The target is thiamine diphosphokinase from Lactobacillus.

Target sequence: MKAIALLGGPNISWPIDIKDKLIKAREKGTFIIGVDRGSLLLEELNLTPDLAVGDFDSLKKEELLRINQSVSDIRYSVPEKDLTDTELALHYAFDDYCVDSLSLIGATGGRLDHFLTNLFMLLKPEFRQYAEKVQIIDQQNYISFLNPGKHVVKRIENYTYFGVATLNEVQELNISNAKYNLAGYSNTNPVSLSSNEFLPDQDTFNVSFKKGLIAIIQSRDLERFQNIQK

Starting minibinder: GKKATLILEVDRSDPEYAEKVYDIVQEVKRLHRELKDVPRIEGLRVIIKGIGSNVKLIIVAKNPEEPVEIFRERLLKIINR

All structures and changes in binding described here were computed, not measured.

## Mutant 1

Consider V21W/I47F, which was predicted to worsen binding greatly. The binder's Val21, on helix 1, had rested against target Asn68 and Tyr76, while Ile47 on strand 2 grazed target Val78. The mutant could not be placed reliably; crowding by either new ring is a possible cause.

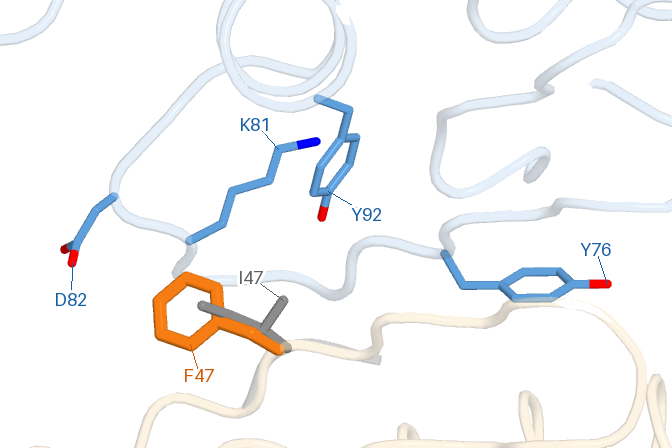
I47F overlaid on the parent pose, with the old side chain gray, the new one orange, and target Tyr76, Lys81, Asp82 and Tyr92 blue. In every panel, a dashed line is a polar contact in that particular model; a bond that most other predictions lack is treated as absent in the text.

## Mutant 2

Next came R12K/E19R. Relative to the parent sequence, predicted affinity fell sharply. The binder's loop residue Arg12 had hydrogen-bonded to the backbone of target Val71, and Glu19 on helix 1 had formed a salt bridge with target Lys61. No dependable pose emerged, but lysine has less reach than arginine, and a positive charge facing Lys61 would plausibly be repelled.

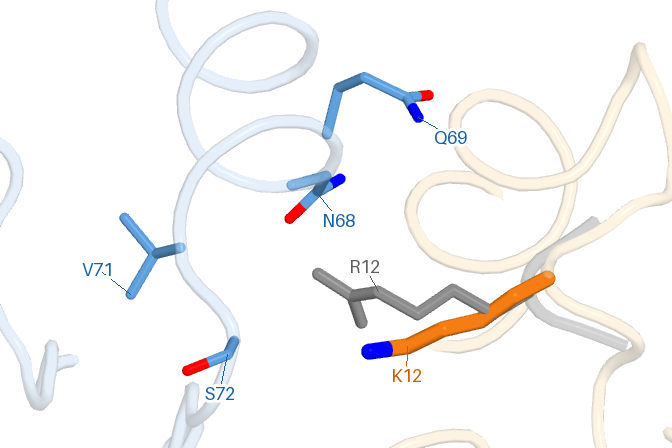
R12K overlaid on the parent pose, near target Asn68, Gln69, Val71 and Ser72.

## Mutant 3

If tested, R12Y/H32Y should come out behind the parent sequence. The binder's Tyr12 made no stable contact, whereas Tyr32 on helix 1 preserved the hydrogen bond to target Glu80 and also reached Val78. Binder Ala18 and Val21 lost contacts with target Asn68, suggesting that this stretch of helix had loosened.

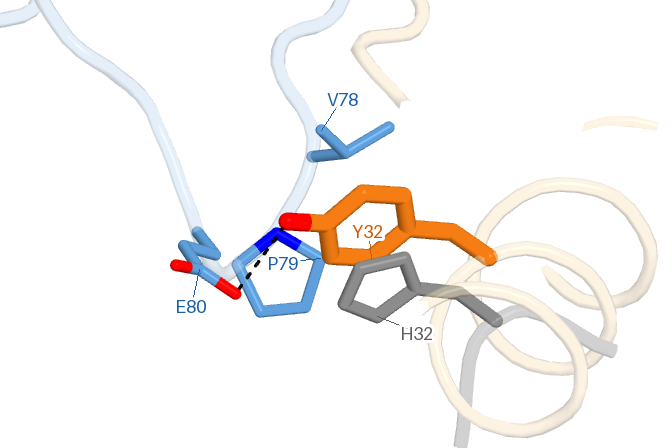
H32Y beside target Val78, Pro79 and Glu80.

## Mutant 4

The computed effect of R12K/V46A was unfavorable for binding. The binder again gave up the arginine that bonded to target Val71, and it shortened a strand 2 side chain that had only brushed target Val78. With no trustworthy pose, contacts could not explain the decline.

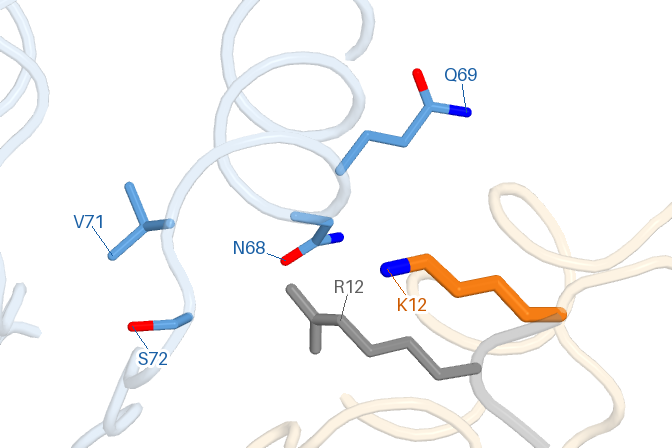
R12K beside target Asn68, Gln69, Val71 and Ser72.

## Mutant 5

With the parent sequence as the baseline, R12Y/I48M lowered predicted affinity. The binder docked differently, and Tyr12 again found no lasting partner. On strand 2, Ile48 had lain against target Tyr76 and Val78; Met48 instead met target Ile74 through packing and a backbone hydrogen bond, apparently too little compensation.

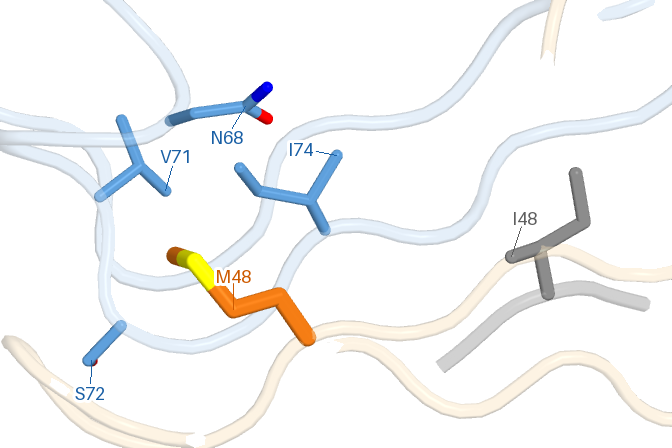
I48M near target Asn68, Val71, Ser72 and Ile74, with the parent overlaid on the new pose.

## Mutant 6

Once Y22V/V25G was introduced, binding was expected to decrease steeply. On binder helix 1, Tyr22 had covered target Lys61, Leu64 and Leu65, and Val25 had touched target Tyr76. The mutant had no convincing placement, perhaps because both swaps removed nonpolar surface and glycine tends to destabilize helices.

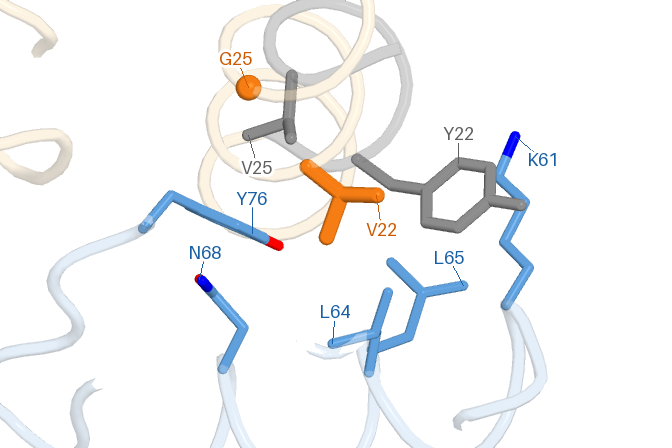
Y22V/V25G facing target Lys61, Leu64, Leu65, Asn68 and Tyr76.

## Mutant 7

Consider A18I/V28D, which greatly worsened modelled binding. On helix 1, the binder's small Ala18 had nestled among target Leu65, Asn68 and Gln69, while its Val28 skimmed target Val78. The new pose was uncertain, but isoleucine may have been too bulky, or aspartate unsuited to nonpolar surroundings.

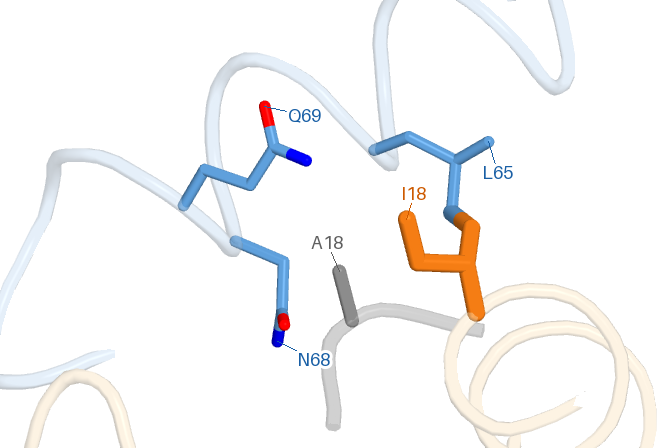
A18I among target Leu65, Asn68 and Gln69.

## Mutant 8

Take E19Q/H32V. Relative to the parent sequence, predicted affinity was much lower. These helix 1 swaps removed the charge that paired with target Lys61 and the ring that hydrogen-bonded to target Glu80. Either loss could explain why no reliable pose was found.

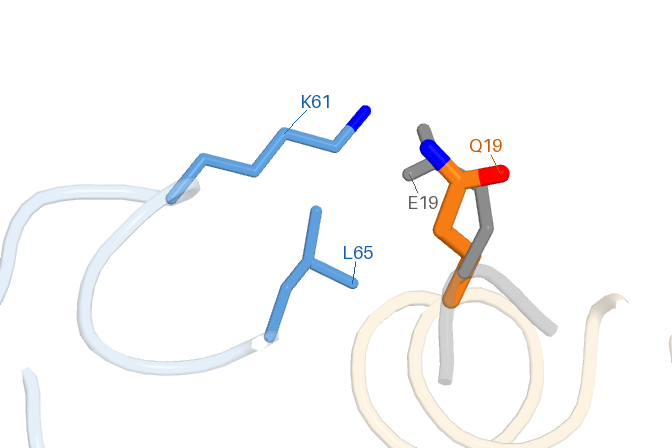
E19Q beside target Lys61 and Leu65.

## Mutant 9

If tested, Y17F/H32Y should come out far ahead of the parent sequence. On helix 1, the binder's Phe17 settled against target Gln69, which Tyr17 had hardly reached, and its Tyr32 engaged target Val78 and Glu80. The pose shifted, giving binder Leu44 and Val46 backbone hydrogen bonds to target Val78 and Tyr76, respectively.

This strand pairing probably outweighed the losses, which included the bond from binder Arg12 to target Val71. Neither swap was tried alone, so neither can take sole credit. Both were carried forward in the new parent sequence.

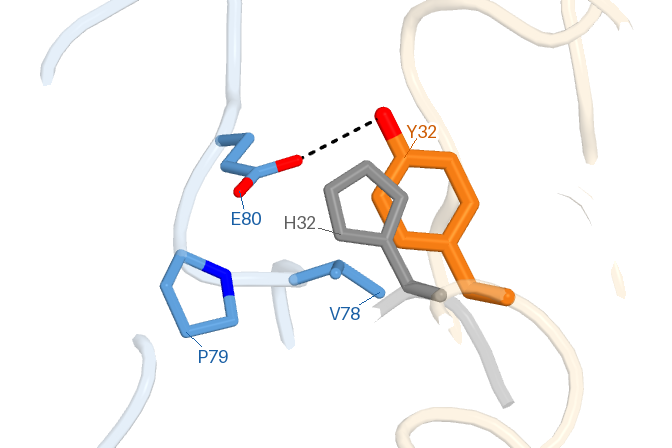
H32Y with target Val78, Pro79 and Glu80.

## Mutant 10

For A18V/R45Q, the predicted effect on binding was unfavorable. The binder's Val18 touched target Leu65 and Gln69 but lacked alanine's backbone hydrogen bond to Asn68. On strand 2, Gln45 traded arginine's contact with target Leu88 for a hydrogen bond to target Tyr92. Binder Leu44 also lost its backbone bond to target Val78, so the new contacts may simply have been a poor exchange.

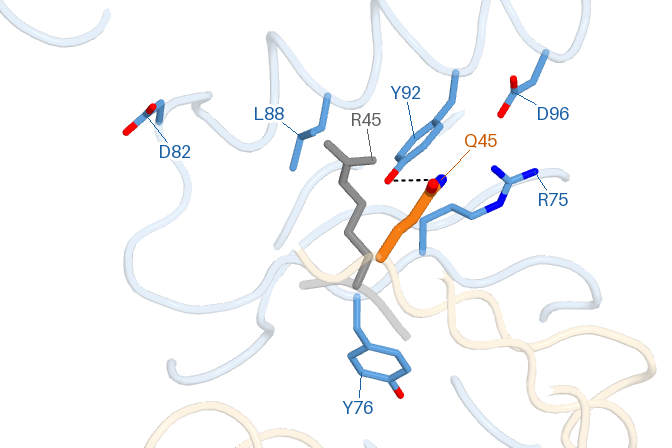
R45Q near target Arg75, Asp82, Leu88 and Tyr92.

## Mutant 11

Against the parent sequence, L44Q/I48T lowered computed affinity substantially. The binder's loop residue Leu44 had held target Val78, but Gln44 paired with target Tyr76 as the pose slid. Binder Thr48 lost isoleucine's backbone bond to target Ile74, and binder Val46 lost its own to Tyr76. The nonpolar side chains, or one of them, had probably helped keep the strands in register.

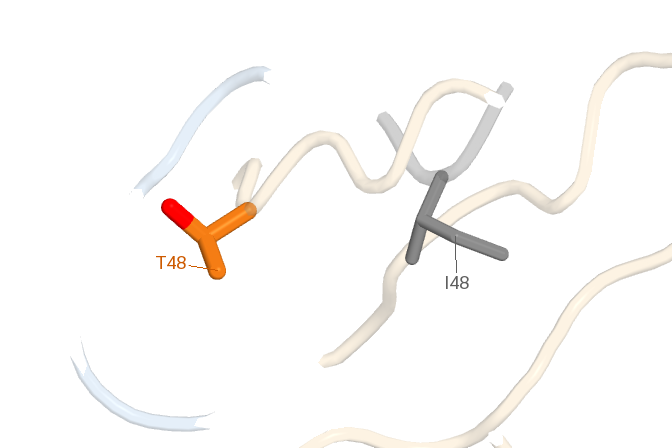
I48T with the parent overlaid on the new pose and no target residue near enough to draw.

## Mutant 12

With Y22F/I47K in place, binding was expected to fall far below that of the parent sequence. The binder's Phe22 kept tyrosine's packing partners, but its Lys47 put a positive charge beside target Arg75, where isoleucine had been neutral. The salt bridge from binder Lys49 to target Asp73 also disappeared. Repulsion is a likely explanation, though the swaps were not separated.

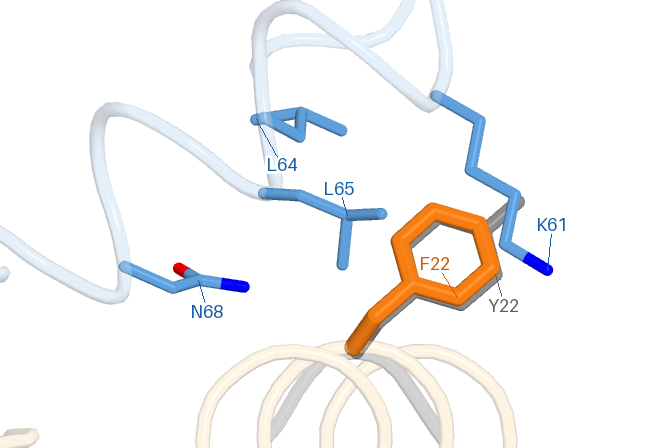
Y22F against target Lys61, Leu64, Leu65 and Asn68.

## Mutant 13

Consider Y22W/K49H, which was predicted to weaken binding severely. The binder's Trp22, though larger, no longer touched target Leu65. On strand 2, His49 offered target Asp73 a hydrogen bond in place of a salt bridge. Poorer ring fit and weaker charge pairing may both have contributed.

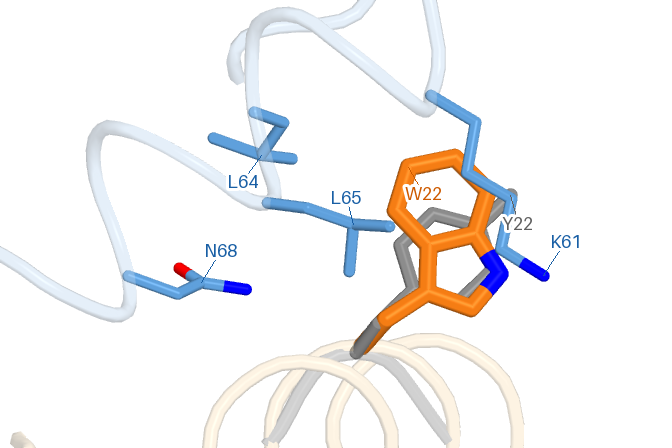
Y22W near target Lys61, Leu64, Leu65 and Asn68.

## Mutant 14

Now take I47Y/I48L. Relative to the parent sequence, predicted affinity was raised. The binder's Tyr47 stayed against target Arg75 and reached on to hydrogen-bond with target Tyr92, a setting that plausibly suits an uncharged ring with a polar tip. Binder Leu48 kept the backbone bond to target Ile74 and moved its packing there from Tyr76.

Binder Val21 and Val46 now covered target Tyr76, and binder Arg45 gained a salt bridge to target Asp82. The backbone bond from binder Leu44 to target Val78 was lost, so it appears dispensable. This mutant became the parent sequence.

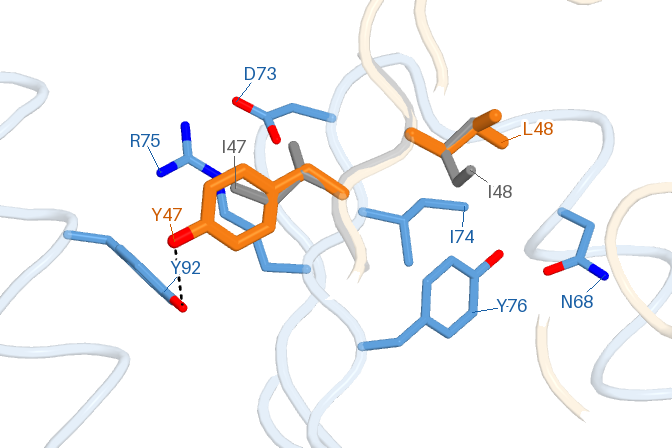
I47Y/I48L beside target Ile74, Arg75, Tyr76 and Tyr92.

## Mutant 15

If tested, R12F/L44G should fall far behind the parent sequence. The binder's Arg12 had by now been bonding to the backbone of target Gln69, while its Leu44 leaned on target Val78. No credible pose remained, perhaps because a phenyl ring cannot donate that bond and glycine has no side chain to pack.

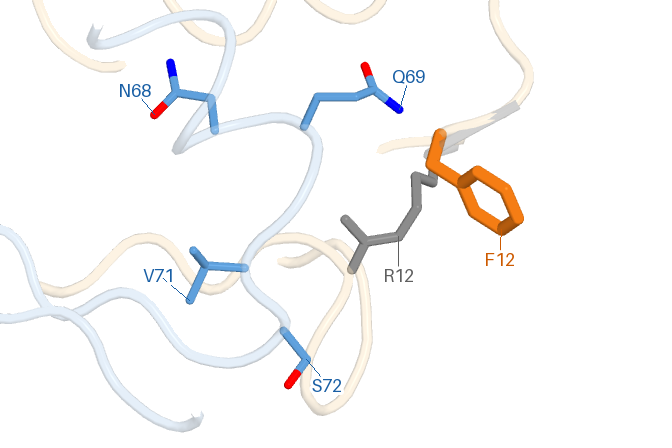
R12F overlaid on the parent pose, near target Asn68, Gln69, Val71 and Ser72.

## Mutant 16

The modelled effect of V38E/I51K on binding was roughly neutral. Both positions lay in binder loops: before and after, residue 38 had no consistent target contact and residue 51 merely grazed target Ser72. The new charges presumably stayed in solvent, and the parent sequence was retained.

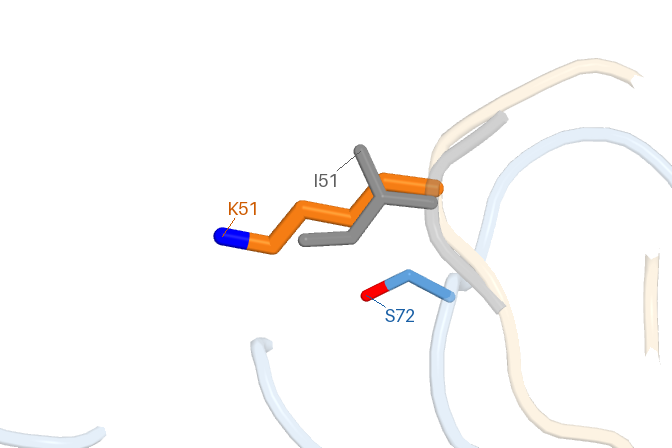
I51K beside target Ser72.

## Mutant 17

Once F17L/E19Q was introduced, binding was expected to decrease sharply. The binder's Leu17 no longer rested on target Gln69, and its Gln19 lost the salt bridge to target Lys61. Binder Ala18, Val21 and Tyr22 also shed contacts, suggesting that helix 1 had become less well seated.

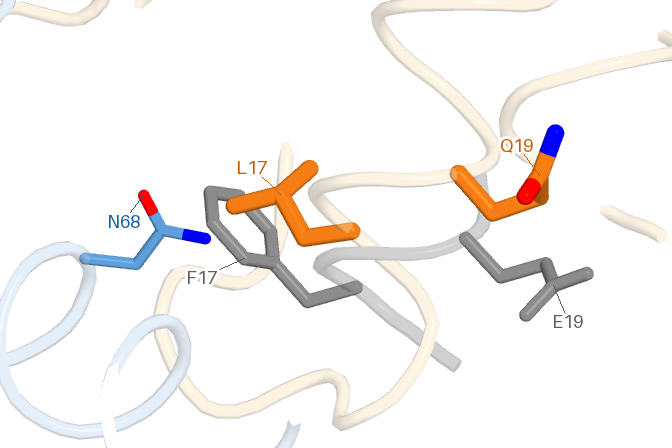
F17L/E19Q near target Asn68, with the parent overlaid on the new pose.

## What the target wants

The best design was mutant 14, carrying Y17F/H32Y/I47Y/I48L. Its interface was modelled with confidence, and it was predicted to bind far better than the start.

Final sequence: GKKATLILEVDRSDPEFAEKVYDIVQEVKRLYRELKDVPRIEGLRVYLKGIGSNVKLIIVAKNPEEPVEIFRERLLKIINR

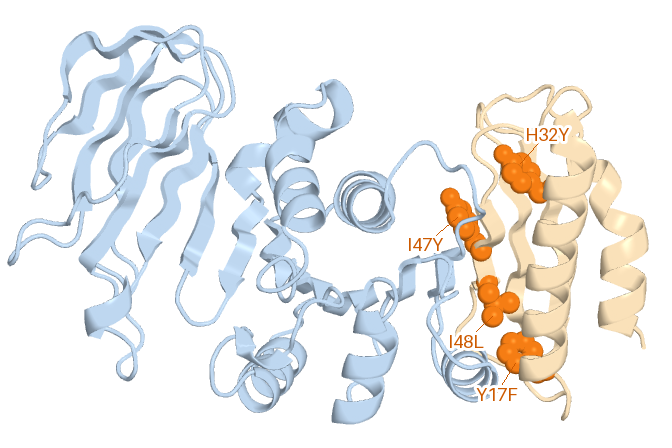
The final complex, with the target pale blue, the binder pale orange and the side chains of Y17F/H32Y/I47Y/I48L as orange spheres.

The predictions favor a binder strand paired with the target's, with backbone hydrogen bonds from binder Val46, Leu48 and Gly50 to target Tyr76, Ile74 and Ser72. Along that edge, they favor nonpolar side chains at binder positions 44 and 48, arginine at 45 for target Asp82, tyrosine at 47 for target Arg75 and Tyr92, and lysine at 49 beside target Asp73.

On binder helix 1, they favor aromatic rings at 17 and 22, a small residue at 18, and valines at 21 and 25 against target Tyr76. An acid at 19 and a base at 29 complement target Lys61 and Asp57. Binder Tyr32 was retained but was not among the final contacts, leaving its role uncertain.

Every mutant that replaced binder Arg12, Glu19 or Tyr22 was predicted to bind worse. Positive charge facing target Lys61 and lysine at binder position 47 also look best avoided, as do polar swaps at 44 and 48. Because the swaps always came in pairs, each of these preferences remains an inference.